# Mutations at the interface of a minibinder and SirA

A surface that mixes aromatic rings and aliphatic side chains with charges of both signs poses a double problem: a binder must cover the nonpolar patches without stranding the polar groups among them. Such a site lies on the helices of SirA, the sporulation inhibitor of replication protein from Bacillaceae. All structures and effects on binding described here were computed, not measured.

SirA sequence: MRTFYVFLLQEEVAMHYFRRESFLYDLFLAYKTNHSDEHEYIEKQVKYITKSIPLQSIKSALEQTFSGKDHFHMNQNKCSLLLPDKKSRATLQAKEQAIVIKADGSVDADTAFFEVLRKYDKYFLAVDFDSKQYGWLRPIKKRNFV

Starting binder, 76 residues: QSALDDYDFGPADDPVSRRLRVAALSYKIAQMKSGRPASEDEIKAFEEAIEAGENGASEAEVRKLLLELLKVLFDR

This is the structural model for those sequences.
């Protein structure tokens, strides 16, 4: 089972921490795992650096992309997809500050959801806490190179 | 850009280094929201936490040093 937490970053934050994503990873790890008296301040930090998930737009795109396919189901905050091989599956669930994607089998299942997300914003950061890996769904371009 | 997040915090998987990176990010967020640079007292508190980590302080000890600072940054 692969589990990804997908955060939508403010542009200024994404640009500042490009190639320094370990700062963002460490904050998001603390957000996921911290239940102490500092959690309130960690939550405020996450809220300051993230944007609201464009849930209605994402739901529309998911439906448009997958509704003509067998084994796609969607409710208010959760989508499920089973690939034709009957072994590869993924779920996407919107949470207050993140999208959670869980997948088994072929990476095509989770990739299908990532492709929809990357169309709607360039500052999605996907985090796999189990493998300690993270990456942007789209390449980050620096402005004012010249 | 805050000078505090330019410091070399050491290995990515070290718990003390992680705590210090979260603290450096906190200063950047406060700067972005307020438009002011870190104060001398805030810089001194962060440098004390760095020194404690370099001297072998535990993650819990470093977290305690930084928690009071986080309260000041977000309670203003």
């Amino acid at each position: 089972m692969r589990t990804f937490y997908v955060f939508l970053l403010q542009e200024e934050v994404a640009m500042h921490y490009f190639r320094r994503e370990s700062f963002l990873y460490d904050l998001f790890l603390a957000y996921k795992t911290n239940h102490s008296d500092e959690h309130e301040y960690i939550e405020k930090q996450v809220k300051y650096i993230t944007k609201s998930i464009p849930l209605q737009s994402i739901k529309s795109a998911l439906e448009q992309t997958f509704s003509g396919k067998d084994h796609f189901h969607m409710n208010q905050n959760k989508c499920s997809l089973l690939l034709p091989d009957k072994k590869s599956r993924a779920t996407l669930q919107a949470k207050e500050q993140a999208i959670v994607i869980k997948a088994d089998g072929s990476v095509d299942a989770d990739t299908a959801f990532f492709e929809v997300l990357r169309k709607y914003d360039k500052y999605f950061l996907a985090v796999d806490f189990d493998s300690k890996q993270y990456g942007w769904l789209r390449p980050i371009k620096k402005r004012n190179f010249v | 850009q805050s000078a505090l997040d330019d410091y070399d915090f050491g290995p990515a998987d070290d718990p003390v280094s992680r705590r210090l990176r979260v603290a450096a990010l906190s200063y950047k967020i406060a700067q972005m929201k307020s438009g002011r640079p870190a104060s001398e007292d805030e810089i001194k508190a962060f440098e004390e936490a760095i020194e404690a980590g370099e001297n072998g302080a535990s993650e819990a000890e470093v977290r305690k040093l930084l928690l009071e600072l986080l309260k000041v940054l977000f309670d203003r």

The binder met SirA through its N-terminal loop and helices 1 and 3. Each round mutated the parent, meaning the best binder up to that point, and only a predicted improvement replaced it.

## Round 1: K71R

K71, in helix 3, lay against SirA's Y41. With arginine there, the design was predicted to bind far worse and could not be placed reliably. Since the charge was preserved, the broader guanidinium group may have been at fault.

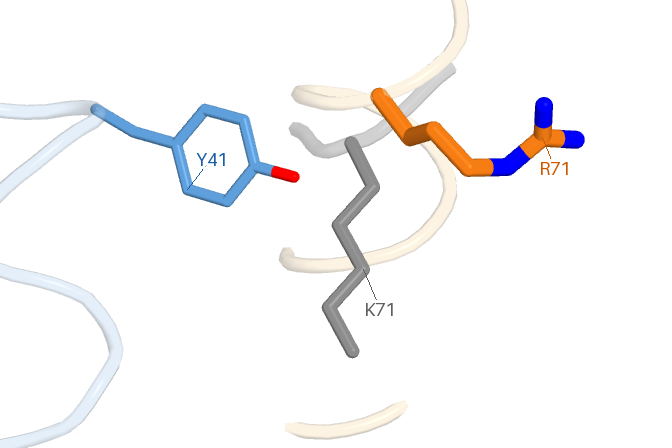
K71R beside SirA's Y41, with the old side chain gray, the new one orange and target residues blue. Throughout, dashed lines are the polar contacts of just the one model drawn; the text goes by what most predictions agree on, which may be fewer bonds.

## Round 2: R63F/L67D

In helix 3, R63 formed a salt bridge with SirA's E38, and L67 touched SirA's E38 and Y41. The pair of mutations was expected to hurt greatly. No dependable complex emerged, plausibly because E38 lost a positive partner and gained an acidic neighbour.

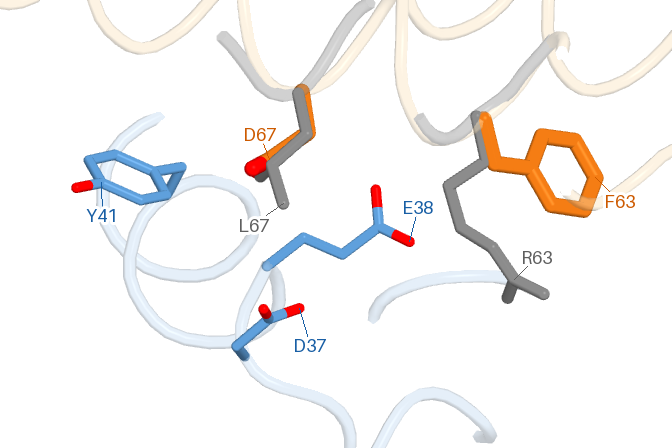
R63F/L67D laid onto the parent's pose, with SirA's D37, E38 and Y41.

## Round 3: D5S

Loop residue D5 hydrogen-bonded to SirA's H16 and Y17, paired with its R20 and touched its F23. The serine variant was predicted to bind much worse, and its position was uncertain. Short and uncharged, serine probably could not sustain that network.

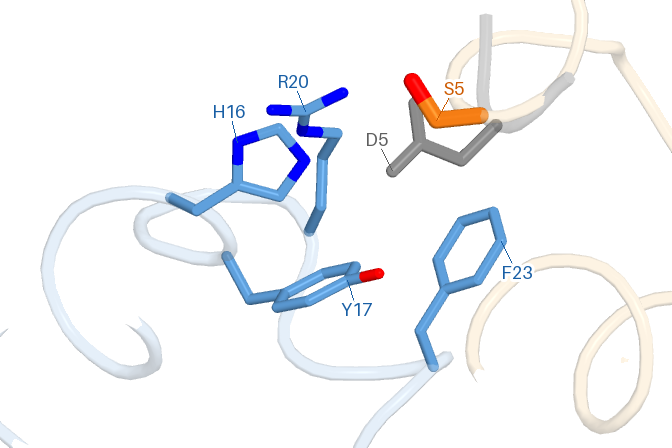
D5S with SirA's H16, Y17, R20 and F23.

## Round 4: R19L/M32L

In helix 1, R19 formed a salt bridge with SirA's E38, while M32 rested on SirA's E12 and V13. These mutations were expected to help greatly and were carried forward. L19 made no lasting contact, L32 met SirA's H16, and the binder's L25 exchanged the target's L27 for F23 and L24. Helix 1 may have settled more favorably, though neither mutation could be credited alone.

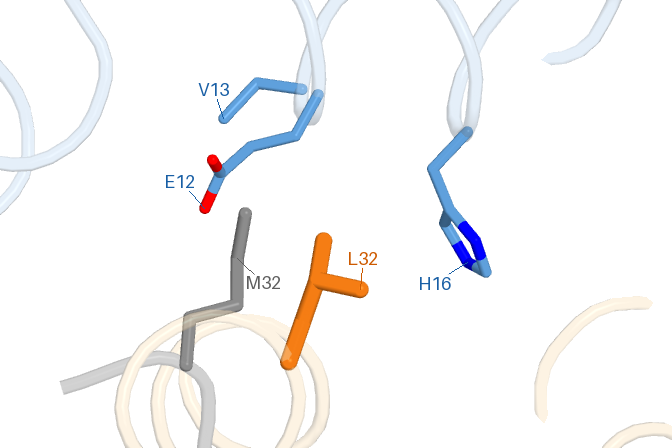
M32L with SirA's E12, V13 and H16.

## Round 5: R21K/K33M/L67F

In helix 1, R21 touched SirA's F23 and paired with its D26, and K33 hydrogen-bonded to its Q10 and Y48 backbone. L67 lay against SirA's D37, E38 and Y41. Predicted binding was far worse. With no trustworthy arrangement to inspect, the three effects could not be separated.

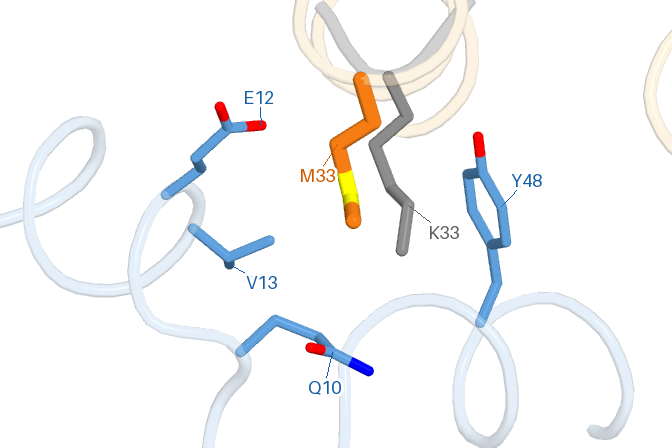
K33M with SirA's Q10, E12, V13 and Y48.

## Round 6: F9I/L66I/K71R

Loop residue F9 touched SirA's F23 and K71 its Y41, while L66 in helix 3 had no regular partner. The combination was expected to hurt severely and left the binding mode unresolved. K71R, damaging alone, may have been sufficient.

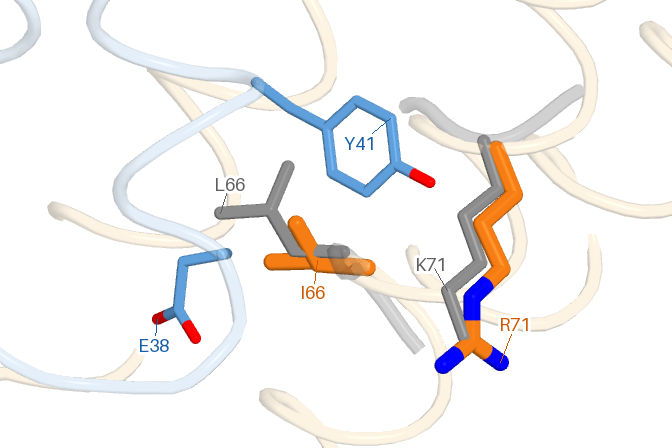
L66I/K71R with SirA's E38 and Y41.

## Round 7: A3V/K33A/I50V

K33 engaged SirA's Q10 and Y48, whereas A3 in the loop and I50 in helix 2 made no consistent target contact. This variant was predicted to bind far worse. A33 still touched SirA's Y48, without the hydrogen bonds. Shortening that side chain may have mattered, as may indirect effects of the valines.

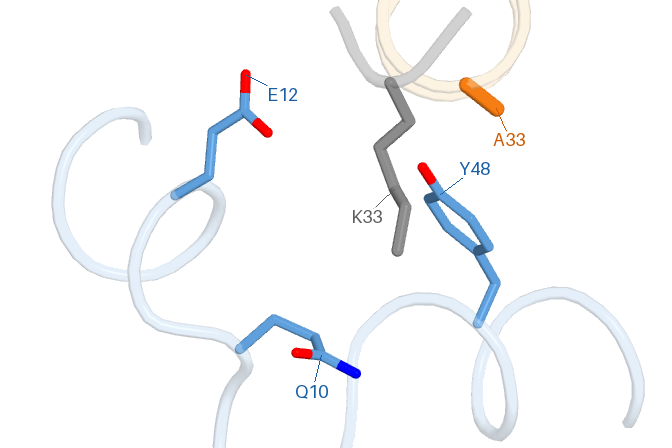
K33A with SirA's Q10, E12 and Y48.

## Round 8: L25V/L32T/K71L

L25, in helix 1, sat among SirA's Y17, F23, L24 and Q45; L32 touched its H16, and K71 its Y41. Much worse binding was predicted, with no reliable placement. Valine and threonine are shorter and less suited to helices than leucine, which could have contributed.

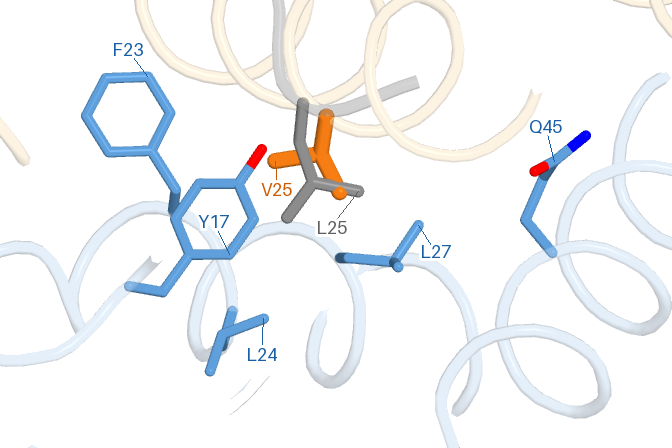
L25V with SirA's Y17, F23, L24, L27 and Q45.

## Round 9: D6R/F74Q

Loop residue D6 paired with SirA's R20, and F74 in helix 3 covered its Y41, K44 and Q45. The mutations were expected to hurt greatly. The complex was poorly defined, perhaps through repulsion from R20, loss of the aromatic ring, or both.

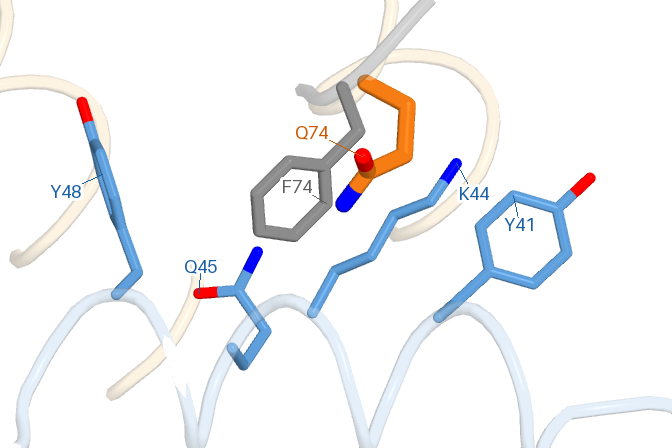
F74Q with SirA's Y41, K44, Q45 and Y48.

## Round 10: L4E

L4, in the loop, had no persistent contact with SirA. The glutamate variant was predicted to bind better and became the parent. E4 hydrogen-bonded to SirA's Y17 and lay against both that ring and F23, while the binder's R21 gained a hydrogen bond to SirA's S22. Glutamate probably suited this spot by offering methylenes to the rings and a carboxylate to the tyrosine.

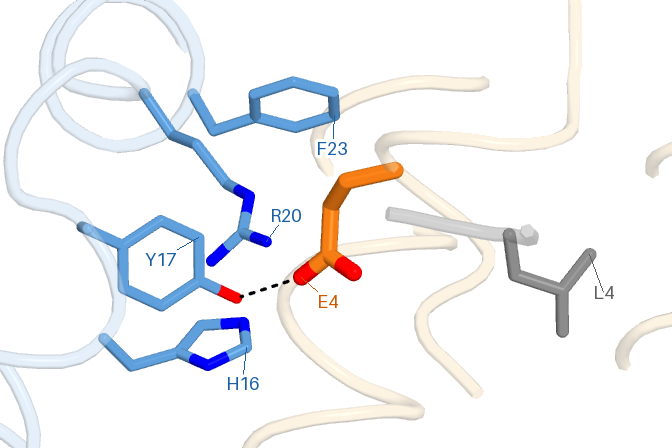
L4E, with the old binder laid onto the new pose, beside SirA's H16, Y17, R20 and F23.

## Round 11: L32F

L32 touched SirA's H16. In this parent, phenylalanine was expected to hurt greatly. F32 also reached SirA's E12 and V13, but the binder's R21 and S26 lost their hydrogen bonds to the target's S22 and Q45. With these neighbours, the larger ring may have displaced helix 1.

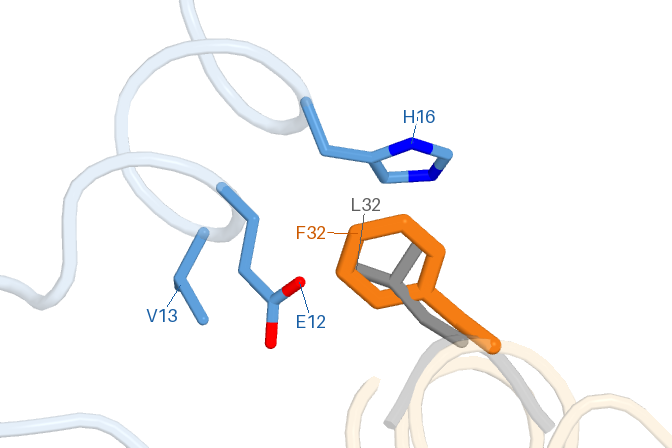
L32F with SirA's E12, V13 and H16.

## Round 12: L25I

L25 contacted SirA's Y17, F23, L24, L27 and Q45. The isoleucine variant was predicted to bind about equally well, so the parent stayed. I25 retained all those partners except Q45, which the binder's I29 picked up, suggesting that either isomer could fill the hydrophobic patch.

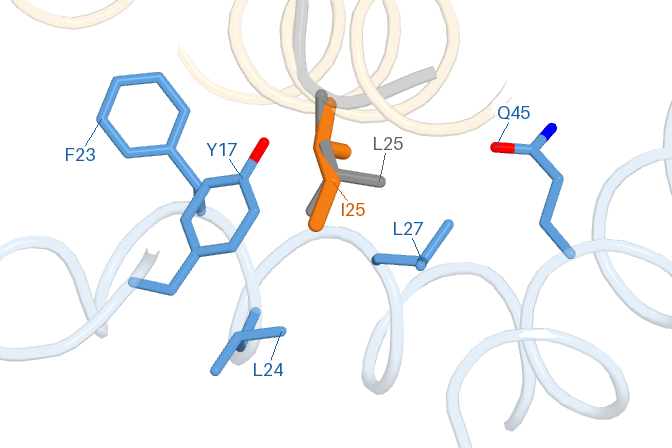
L25I with SirA's Y17, F23, L24, L27 and Q45.

## Round 13: L70F

L70, in helix 3, leaned on SirA's Y41. Phenylalanine was expected to hurt. F70 additionally reached SirA's E38 and I42, while the binder's R21 lost its hydrogen bond to the target's S22. These contacts did not clearly explain the decline.

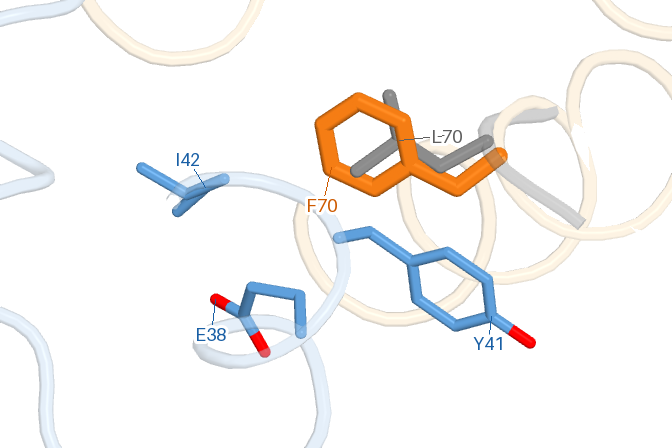
L70F with SirA's E38, Y41 and I42.

## Round 14: E4F/L25V/L32M

E4 engaged SirA's Y17 and F23, L25 filled the hydrophobic patch, and L32 touched SirA's H16. The variant was predicted to bind far worse. F4 disengaged, V25 lost SirA's L24 and Q45, and M32 added its E12. The missing loop hydrogen bond and thinner coverage of the patch were plausible causes.

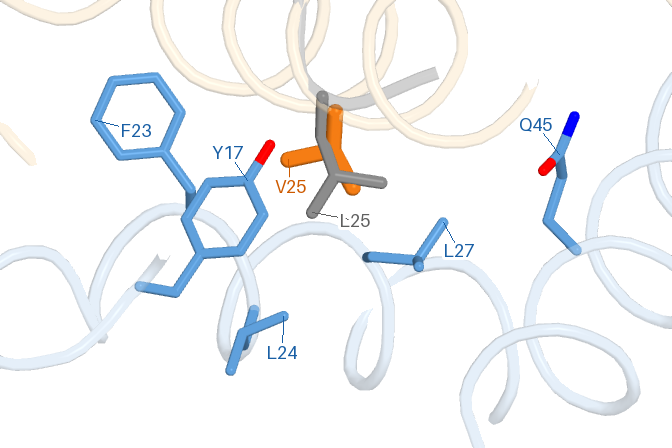
L25V with SirA's Y17, F23, L24, L27 and Q45.

## Round 15: E4K/K28R/K33R

E4 hydrogen-bonded to SirA's Y17, K28 in helix 1 touched its H16, and K33 engaged its Q10 and Y48. Together the mutations were expected to hurt severely. R28 kept its contact and R33 gained a salt bridge to SirA's E12, but K4 merely grazed SirA's R20. A positive charge probably fitted poorly beside that arginine.

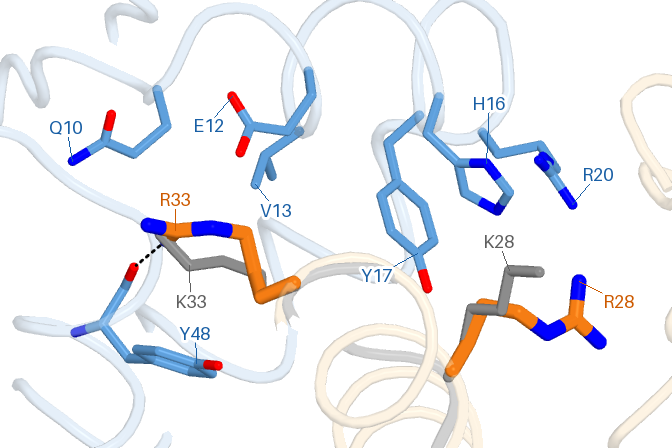
K28R/K33R with SirA's Q10, E12, V13, H16, Y17, R20 and Y48.

## Round 16: L67Y/F74E

L67 touched SirA's D37, E38 and Y41, and F74 covered its Y41, K44 and Q45. Far worse binding was predicted. Y67 kept the same partners, while E74 formed a salt bridge with SirA's K44 but lost its Q45. The ion pair may not have repaid the lost ring, although tyrosine's bulk could also have mattered.

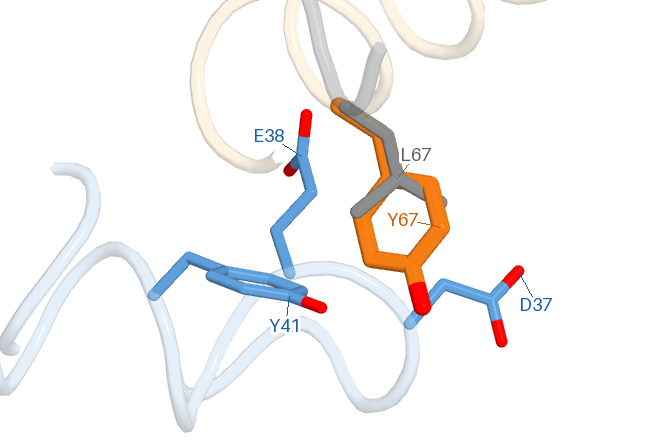
L67Y with SirA's D37, E38 and Y41.

## Round 17: L25I/L32F/K33M

L25 occupied the hydrophobic patch, L32 touched SirA's H16, and K33 hydrogen-bonded to its Q10 and Y48 backbone. The combination was predicted to bind better and was kept. I25 held the patch, and M33 lay against SirA's K44 and Y48. F32 touched SirA's E12, V13, H16 and Y48, with a backbone hydrogen bond to that tyrosine. Since L32F alone was strongly unfavorable and L25I neutral, the changed neighbours may have let the ring settle against Y48.

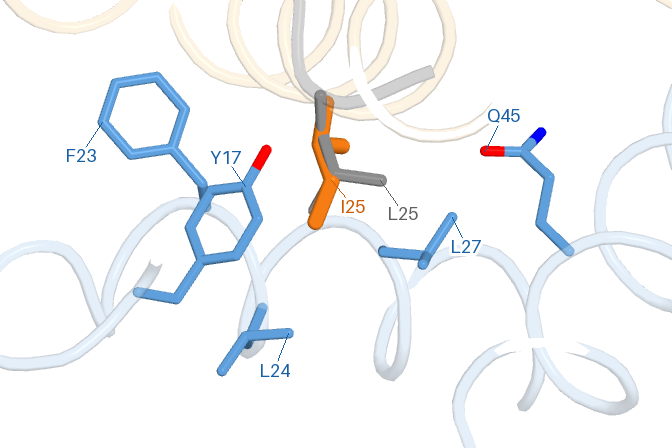
L25I with SirA's Y17, F23, L24, L27 and Q45.

## L4E/R19L/L25I/M32F/K33M relative to the start

Round 17 gave the best design, which had a confidently modelled interface and was predicted to bind far better than the starting binder.

Final sequence: QSAEDDYDFGPADDPVSRLLRVAAISYKIAQFMSGRPASEDEIKAFEEAIEAGENGASEAEVRKLLLELLKVLFDR

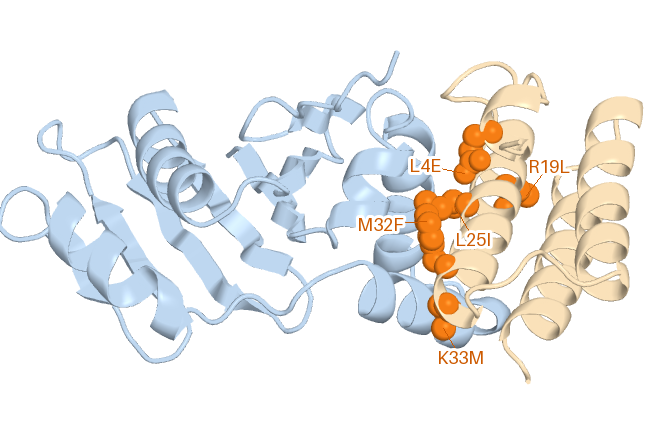
The final complex, with SirA pale blue, the binder pale orange and side chains that differ from the start as orange spheres.

## What the predictions favored

In the binder's loop, the predictions favored acidic residues at positions 4 and 5, facing SirA's H16, Y17 and R20. In helix 1, they favored leucine or isoleucine at 25 against SirA's Y17, F23, L24 and L27, with the binder's R18 and R21 paired to SirA's D26. Phenylalanine at 32 was favored only alongside I25 and M33. Helix 3 retained R63 against SirA's E38, and L67, L70, K71 and F74 around its Y41.

Single mutations argued against serine at binder position 5, phenylalanine at 70 and arginine at 71. Combined mutations argued, less specifically, against positive charges at 4 and 6, valine at 25, alanine at 33 and polar replacements for F74. Added contacts alone did not ensure better predicted binding, and neighbouring positions were best judged together.